Q: The target is a response regulator receiver protein from Trichlorobacter.

Target sequence: MAQQTVLIIEDDEVTSALLEMIVSEAGFQALIALDGVSALELYQRHLPEVVLLDINLPQLNGYSFASLVRNFSDHKPRIIVVTSNPADYEQHLKELADGCLVKPIKRQALLSLLA

Starting minibinder: MEELIKELAEAYGIDKKDLEEIVKEVEKGAKKKVTIRELADIVKKLFKKLGIEESPNNLFIELAMIYVGVQKGKSKEEIEKYIKFLKEYKKLQQ

Backbone model:
């Protein structure tokens, strides 16, 4: 029985470690990607149930990643946007994603989105 | 497709002819069913060959959309539609 996986796309080590810890406590296997190549490789290999996508990364176009998954992938994960600015989610990503987690990360908020 | 390549070249500061060559090789790789890792290596080698100093990681997701679209048999018009939508997103990040 394989655990369900959560792909965490986040380049800040403190934030990614916090997300990984909470995801693991919820019973998921956490996978971490810091750039677009790693994100796509892990996504294609593992077909994660959930993607936690930080859209404010200078090295990764988060909108492009979400669009690729929604419009070109046969697998349909839940996509949860991680952002410091929820207005960006409301304006640009609401149609592509299934939820929003606002920084600073609160454990209960993430646990509720994973349930 | 020529208009899309022009827009991407401007967005990423890459010469249009160079981007045309990169896109052509991405389409070939998709038809040969290379892996994502192999595609990234092809693009990295092309950047070095063409003397492009910019990191391929900045453009790689857009190139991956072309790759996946070709593998899924999507028309060039369908692929262009989604990539043009991404240009609007890049402007908002400026």
């Amino acid at each position: 029985m394989a655990q369900q996986t959560v792909l965490i796309i986040e380049d800040d080590e403190v934030t990614s470690a916090l997300l990984e810890m909470i995801v693991s406590e919820a019973g998921f296997q956490a996978l971490i990607a810091l750039d677009g190549v790693s994100a796509l490789e892990l996504y294609q290999r593992h077909l994660p149930e959930v993607v936690l996508l930080d859209i404010n990364l200078p090295q990764l176009n988060g909108y492009s990643f979400a669009s690729l998954v929604r419009n070109f992938s046969d697998h349909k994960p839940r996509i949860i946007v991680v952002t410091s600015n929820p207005a960006d989610y409301e304006q640009h990503l609401k149609e592509l994603a299934d939820g929003c987690l606002v920084k600073p990360i609160k454990r209960q908020a993430l646990l509720s989105l994973l349930a | 497709m020529e208009e899309l390549i022009k827009e991407l070249a401007e967005a990423y500061g890459i010469d249009k002819k160079d981007l045309e060559e990169i896109v052509k090789e991405v389409e070939k790789g998709a038809k040969k069913k290379v892996t994502i890792r192999e595609l990234a290596d092809i693009v990295k080698k092309l950047f070095k060959k063409l003397g492009i100093e910019e990191s391929p990681n900045n453009l790689f997701i857009e190139l991956a959309m072309i790759y996946v679209g070709v593998q899924k048999g999507k028309s060039k018009e369908e692929i262009e539609k989604y990539i043009k939508f991404l240009k609007e997103y890049k402007k908002l990040q400026q």

All structures and outcomes here are computed predictions, not laboratory measurements.

The first variant changes the binder's Lys72 to Arg and Leu86 to Met. Lys72 forms a salt bridge with the target's Asp74, and Leu86 grazes its Ser64. What happens to binding?

A: It probably deteriorates, and the binder can no longer be placed reliably. Both replacements are conservative, and their effects cannot be separated. The starting design stays the parent, the best so far on which each variant is built.

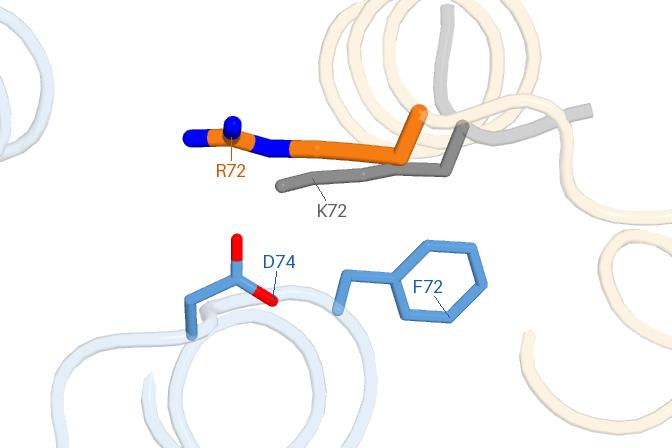
Lys72 to Arg near the target's Phe72 and Asp74, with the old side chain gray, the new one orange and target residues blue. Only one of the repeated predictions is pictured each time, with dashes for its possible hydrogen bonds; a bond that most other predictions lack is treated as absent in the text.

Q: The binder's Glu62 hydrogen-bonds to the target's Ser64. Does Glu62 to Gln hurt?

A: Yes, predicted binding suffers and the pose becomes uncertain. The neutral amide may be a poorer partner for serine than the carboxylate.

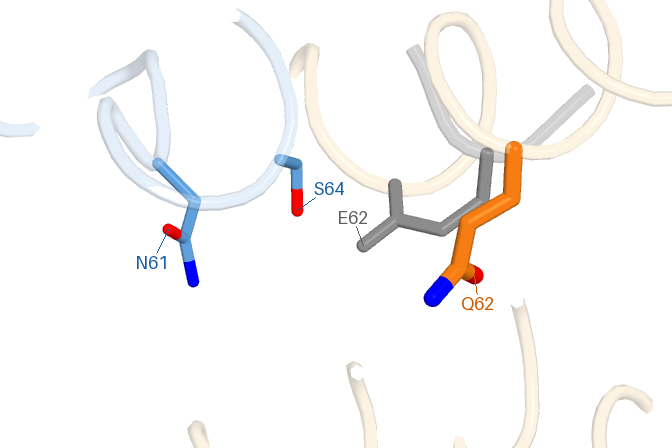
Glu62 to Gln beside the target's Asn61 and Ser64.

Q: Arg37, in the binder's third helix, lightly contacts the target's Glu41. Is binding better after Arg37 to Pro?

A: No, it is predicted to be worse, with no dependable pose. Proline removes a positive charge near the glutamate and may also strain the helix.

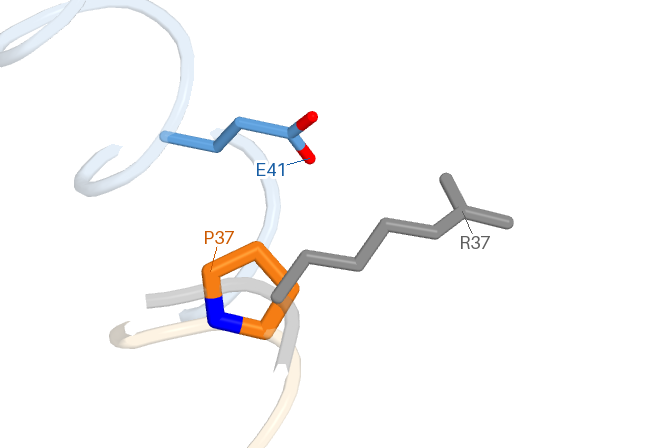
Arg37 to Pro near the target's Glu41.

Q: Ser55, in a binder loop, has no consistent target contact. Does Ser55 to Asn improve binding?

A: Yes, predicted binding goes up, and this becomes the parent. Asn55 just reaches the target's Gln59. Its longer side chain may offer a polar partner, though so light a contact explains little.

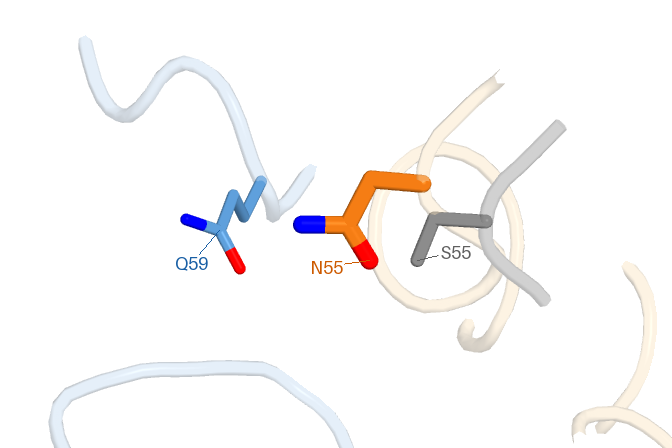
Ser55 to Asn near the target's Gln59.

Q: Asn58, in the binder's fourth helix, brushes the target's Pro58 and Gln59. Is Asn58 to Asp tolerated without loss of affinity?

A: No, predicted affinity falls sharply and the pose is unreliable. The shapes are similar, so the added charge or lost hydrogen-bond donor is the likely cause.

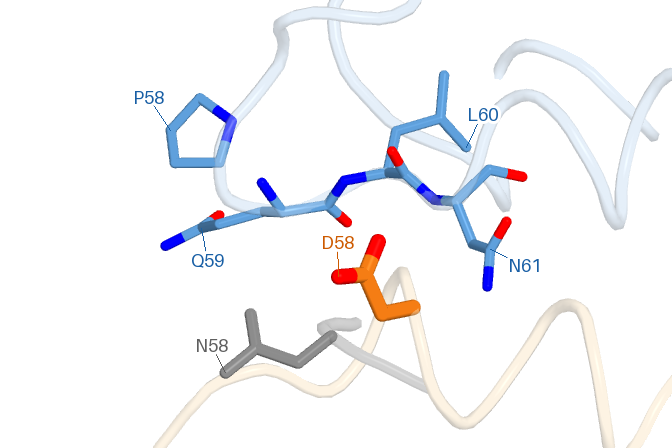
Asn58 to Asp beside the target's Pro58, Gln59 and Asn61.

Q: In the binder, Phe60 rests against the target's Val37 and Leu40, Tyr82 against its Asn71 and Phe72, and Phe85 against its Tyr63. Do Phe60 to Tyr, Tyr82 to Asp and Phe85 to His together raise, lower or preserve binding?

A: They lower it greatly in the prediction, leaving no trustworthy pose. Each adds polarity against largely hydrophobic surface, but none can be singled out.

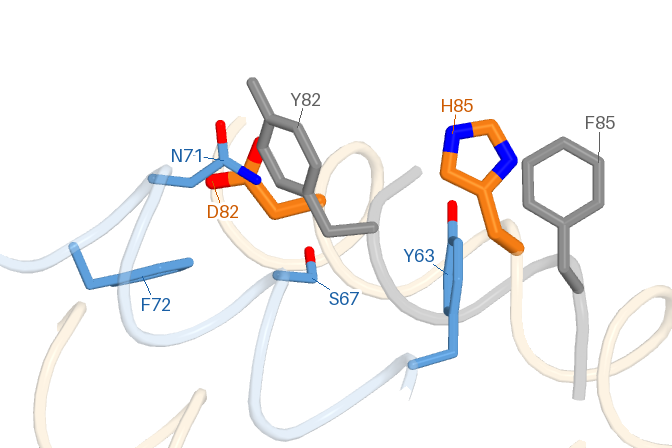
Tyr82 to Asp and Phe85 to His near the target's Tyr63, Asn71 and Phe72.

Q: Ala40, in the binder's third helix, sits against the target's Val37. What happens with Ala40 to Gln?

A: Binding probably deteriorates badly, and no clear pose emerges. A long polar side chain likely fits poorly where a methyl group meets valine.

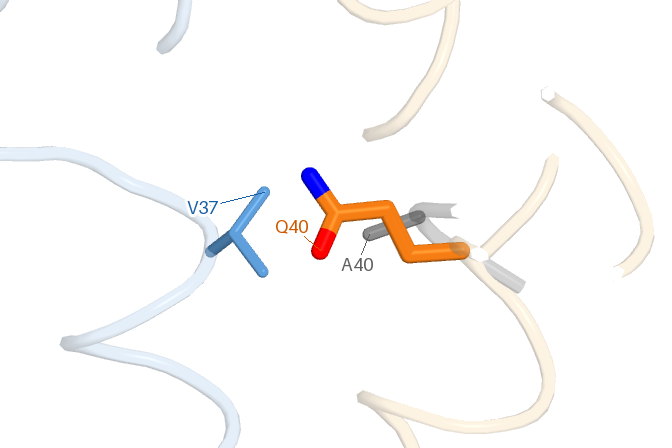
Ala40 to Gln beside the target's Val37.

Q: In the current parent, the binder's Glu62 lies against the target's Ser64 and hydrogen-bonds to it and to Asn61. Does Glu62 to Asp hurt?

A: Yes, predicted binding is far worse, without a settled pose. Aspartate keeps the charge but is shorter. Taken with the glutamine result, this suggests that both reach and charge matter.

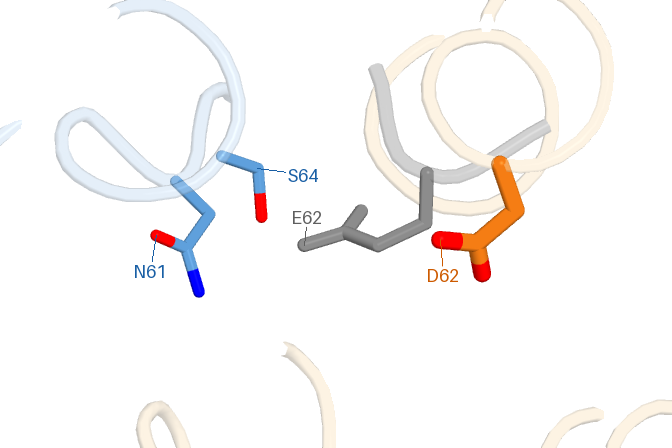
Glu62 to Asp beside the target's Asn61 and Ser64.

Q: The binder's Arg37 now forms a salt bridge with the target's Glu41. Is binding better after Arg37 to Phe?

A: No, it is predicted to be much worse, and the placement is uncertain. Phenylalanine suits a helix better than proline, but neither can pair with glutamate, which points to the lost charge.

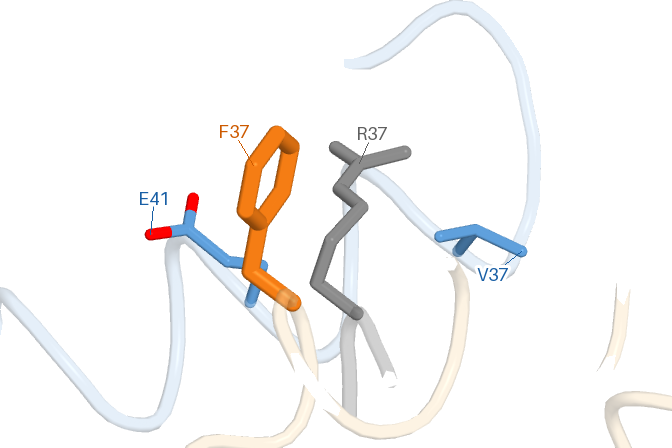
Arg37 to Phe near the target's Val37 and Glu41.

Q: Gln93, in the binder's last helix, hydrogen-bonds to the backbone of the target's Ile55. Does Gln93 to Asn improve binding when combined with Glu62 to Asp, at the Asn61 and Ser64 contact?

A: No, the variant is expected to bind far worse and has no reliable pose. Asp62 is already very damaging alone, so the effect of Asn93 is unknown.

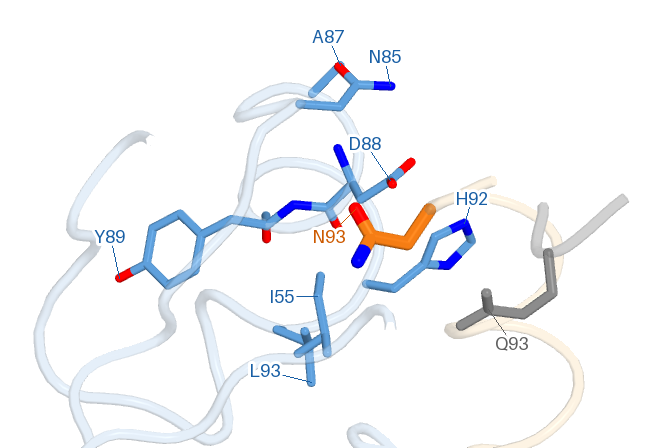
Gln93 to Asn, with the variant laid onto the parent's pose, near the target's Ile55, Asp88 and His92.

Q: Val68, in the binder's fourth helix, contacts the target's Phe72. Is Val68 to Met tolerated without loss of affinity?

A: Yes, predicted affinity even improves, making this the parent. Met68 reaches the target's Leu68 as well as Phe72. The binder's Ile61 gains contact with that leucine and Met65 with that phenylalanine, while Phe60 loses the target's Leu40. The longer, flexible side chain probably fills this hydrophobic patch better.

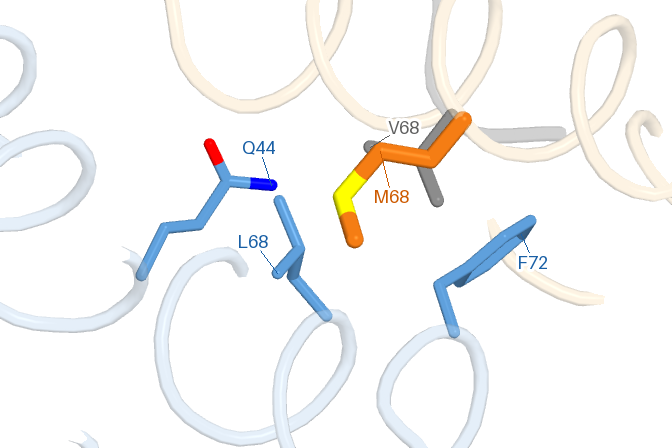
Val68 to Met beside the target's Leu68 and Phe72.

Q: The binder's Leu46 has no regular target contact, its loop residue Lys74 touches the target's Phe72, and its Tyr82 touches the target's Asn71 and Phe72. Do Leu46 to Val, Lys74 to Phe and Tyr82 to Lys raise, lower or preserve binding?

A: They raise predicted binding, and all three carry forward. Val46 stays off the interface. Phe74 and Lys82 both meet the target's Phe72, as the binder's Ile83 now does, while the Asn71 contact goes. Better nonpolar enclosure of that ring may help, but no single replacement can take the credit.

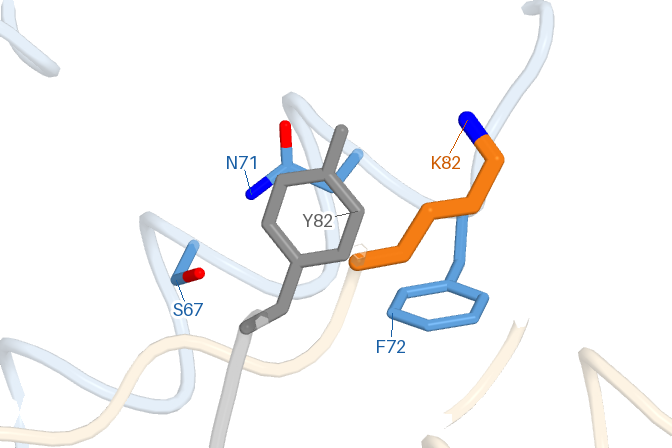
Tyr82 to Lys near the target's Ser67, Asn71 and Phe72.

Q: Asn57, in the binder's fourth helix, skims the target's Val37 and Gln59. What happens with Asn57 to Asp?

A: Binding probably deteriorates severely. Asp57 hydrogen-bonds to the backbone of the target's Gly36 and touches its Gln59, and the binder's Asn58 and Phe60 gain contacts too. However, hydrogen bonds vanish from the binder's Asn55 to the target's Gln59 and from its Glu62 to the target's Ser64. The charge may pull the polar network into a poorer arrangement.

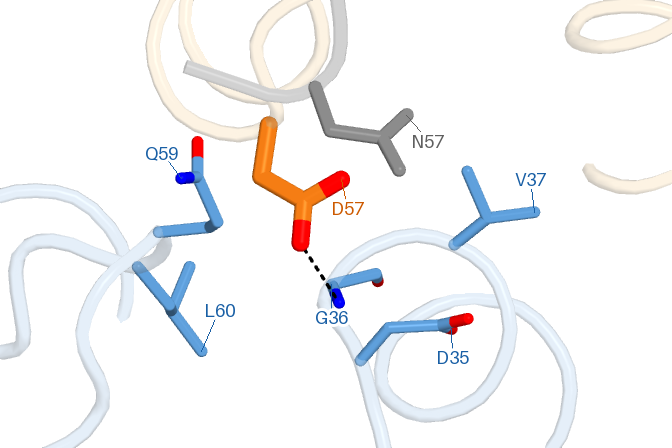
Asn57 to Asp near the target's Asp35, Gly36 and Gln59.

Q: The binder's Ile36 lies against the target's Leu40, Glu41 and Gln44, and its Ile83 against the target's Phe72. Do Ile36 to Val and Ile83 to Val hurt?

A: No, together they are predicted to help, and this becomes the parent. Val36 keeps Leu40 and Glu41 but loses Gln44, and Val83 keeps Phe72. The contacts do not explain the gain or show which replacement matters.

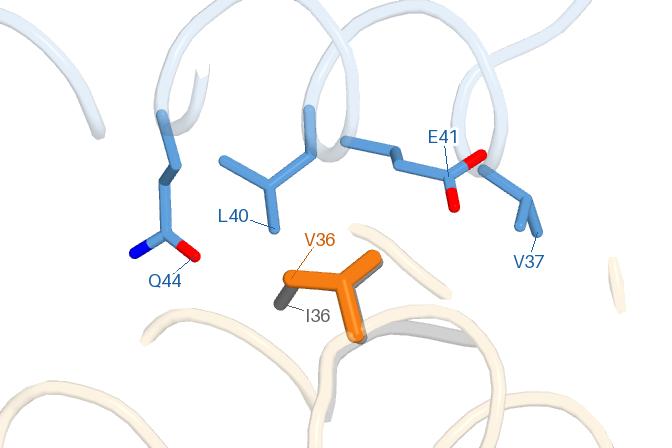
Ile36 to Val beside the target's Leu40, Glu41 and Gln44.

Q: The binder's Asn58 still only brushes the target's Pro58 and Gln59. On this parent, is binding better after Asn58 to Asp?

A: No, it is again predicted to be far worse. Asp58 contacts the target's Asn61 and hydrogen-bonds to its backbone, and the binder's Met65 gains the target's Ser67. But the binder's Glu62, Lys84 and Leu86 lose their links to the target's Ser64, Ser67 and His92, respectively. The new bond seems to come at the expense of more useful contacts.

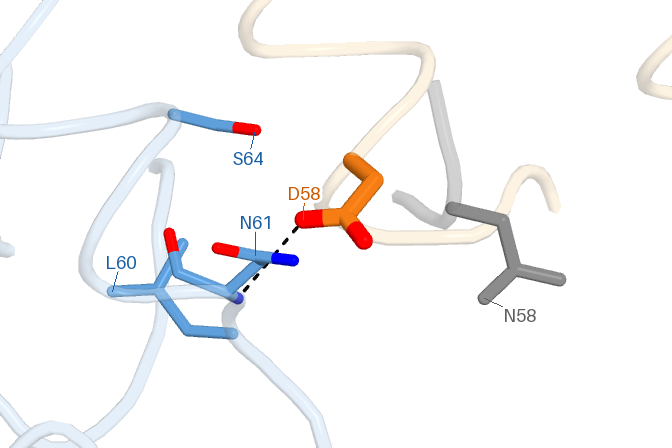
Asn58 to Asp, with the parent laid onto the new pose, near the target's Leu60, Asn61 and Ser64.

Q: The binder's Val36 touches the target's Leu40 and Glu41, its Asn57 hydrogen-bonds to the target's Gln59, and its Asn58 grazes the target's Pro58 and Gln59. Do Val36 to Ile, Asn57 to Asp and Asn58 to Asp improve binding?

A: No, predicted binding drops steeply. Ile36 regains Gln44, and the aspartates bond to the target backbone at Gly36 and Asn61. Despite a few other gains, the same Glu62, Lys84 and Leu86 links disappear. Each aspartate is harmful alone, so they are the likely cause.

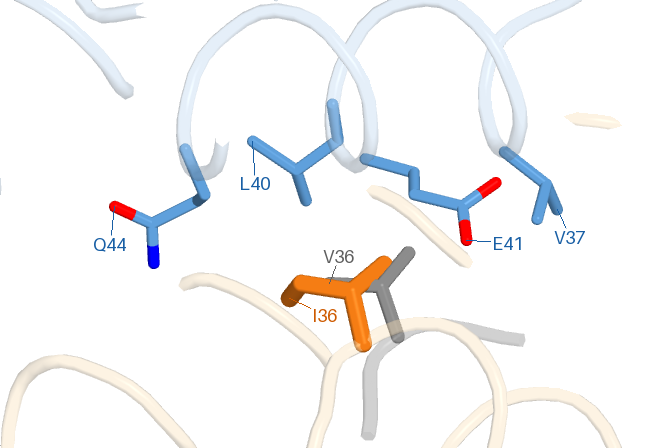
Val36 to Ile beside the target's Leu40, Glu41 and Gln44.

Q: Which design is best overall?

A: The one carrying Ile36 to Val, Leu46 to Val, Ser55 to Asn, Val68 to Met, Lys74 to Phe, Tyr82 to Lys and Ile83 to Val. It is predicted to bind far better than the start, with a confidently modelled interface.

Final sequence: MEELIKELAEAYGIDKKDLEEIVKEVEKGAKKKVTVRELADIVKKVFKKLGIEENPNNLFIELAMIYMGVQKGFSKEEIEKKVKFLKEYKKLQQ

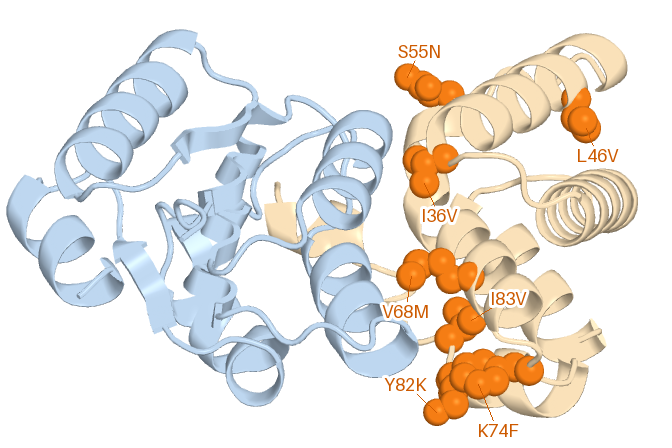
The final complex, with the target pale blue, the binder pale orange and side chains that differ from the start as orange spheres.

Q: What does this target want from a binder?

A: The predictions favor hydrophobic cover over the target's Leu68 and Phe72. The binder's Ile61, Met65 and Met68 supply it from the fourth helix, and Phe74, Lys82 and Val83 also flank the phenylalanine. Over the target's Val37 and Leu40, they favor a small Ala40 alongside the nonpolar Val36 and Phe60. The binder's Leu86 and Tyr89 cover the target's Tyr63, and Gln93 bonds to the target's backbone, though these three are not tested alone.

The favored polar residues are specific: Arg37 for the target's Glu41, a full-length Glu62 for its Asn61 and Ser64, and neutral asparagines at binder positions 55, 57 and 58 near its Gln59. The binder's Lys72 also keeps its salt bridge to the target's Asp74.

The predictions argue against removing the charge at binder position 37, putting a long polar side chain at 40, shortening or neutralizing Glu62, and placing aspartate at 57 or 58, even where it makes a new hydrogen bond.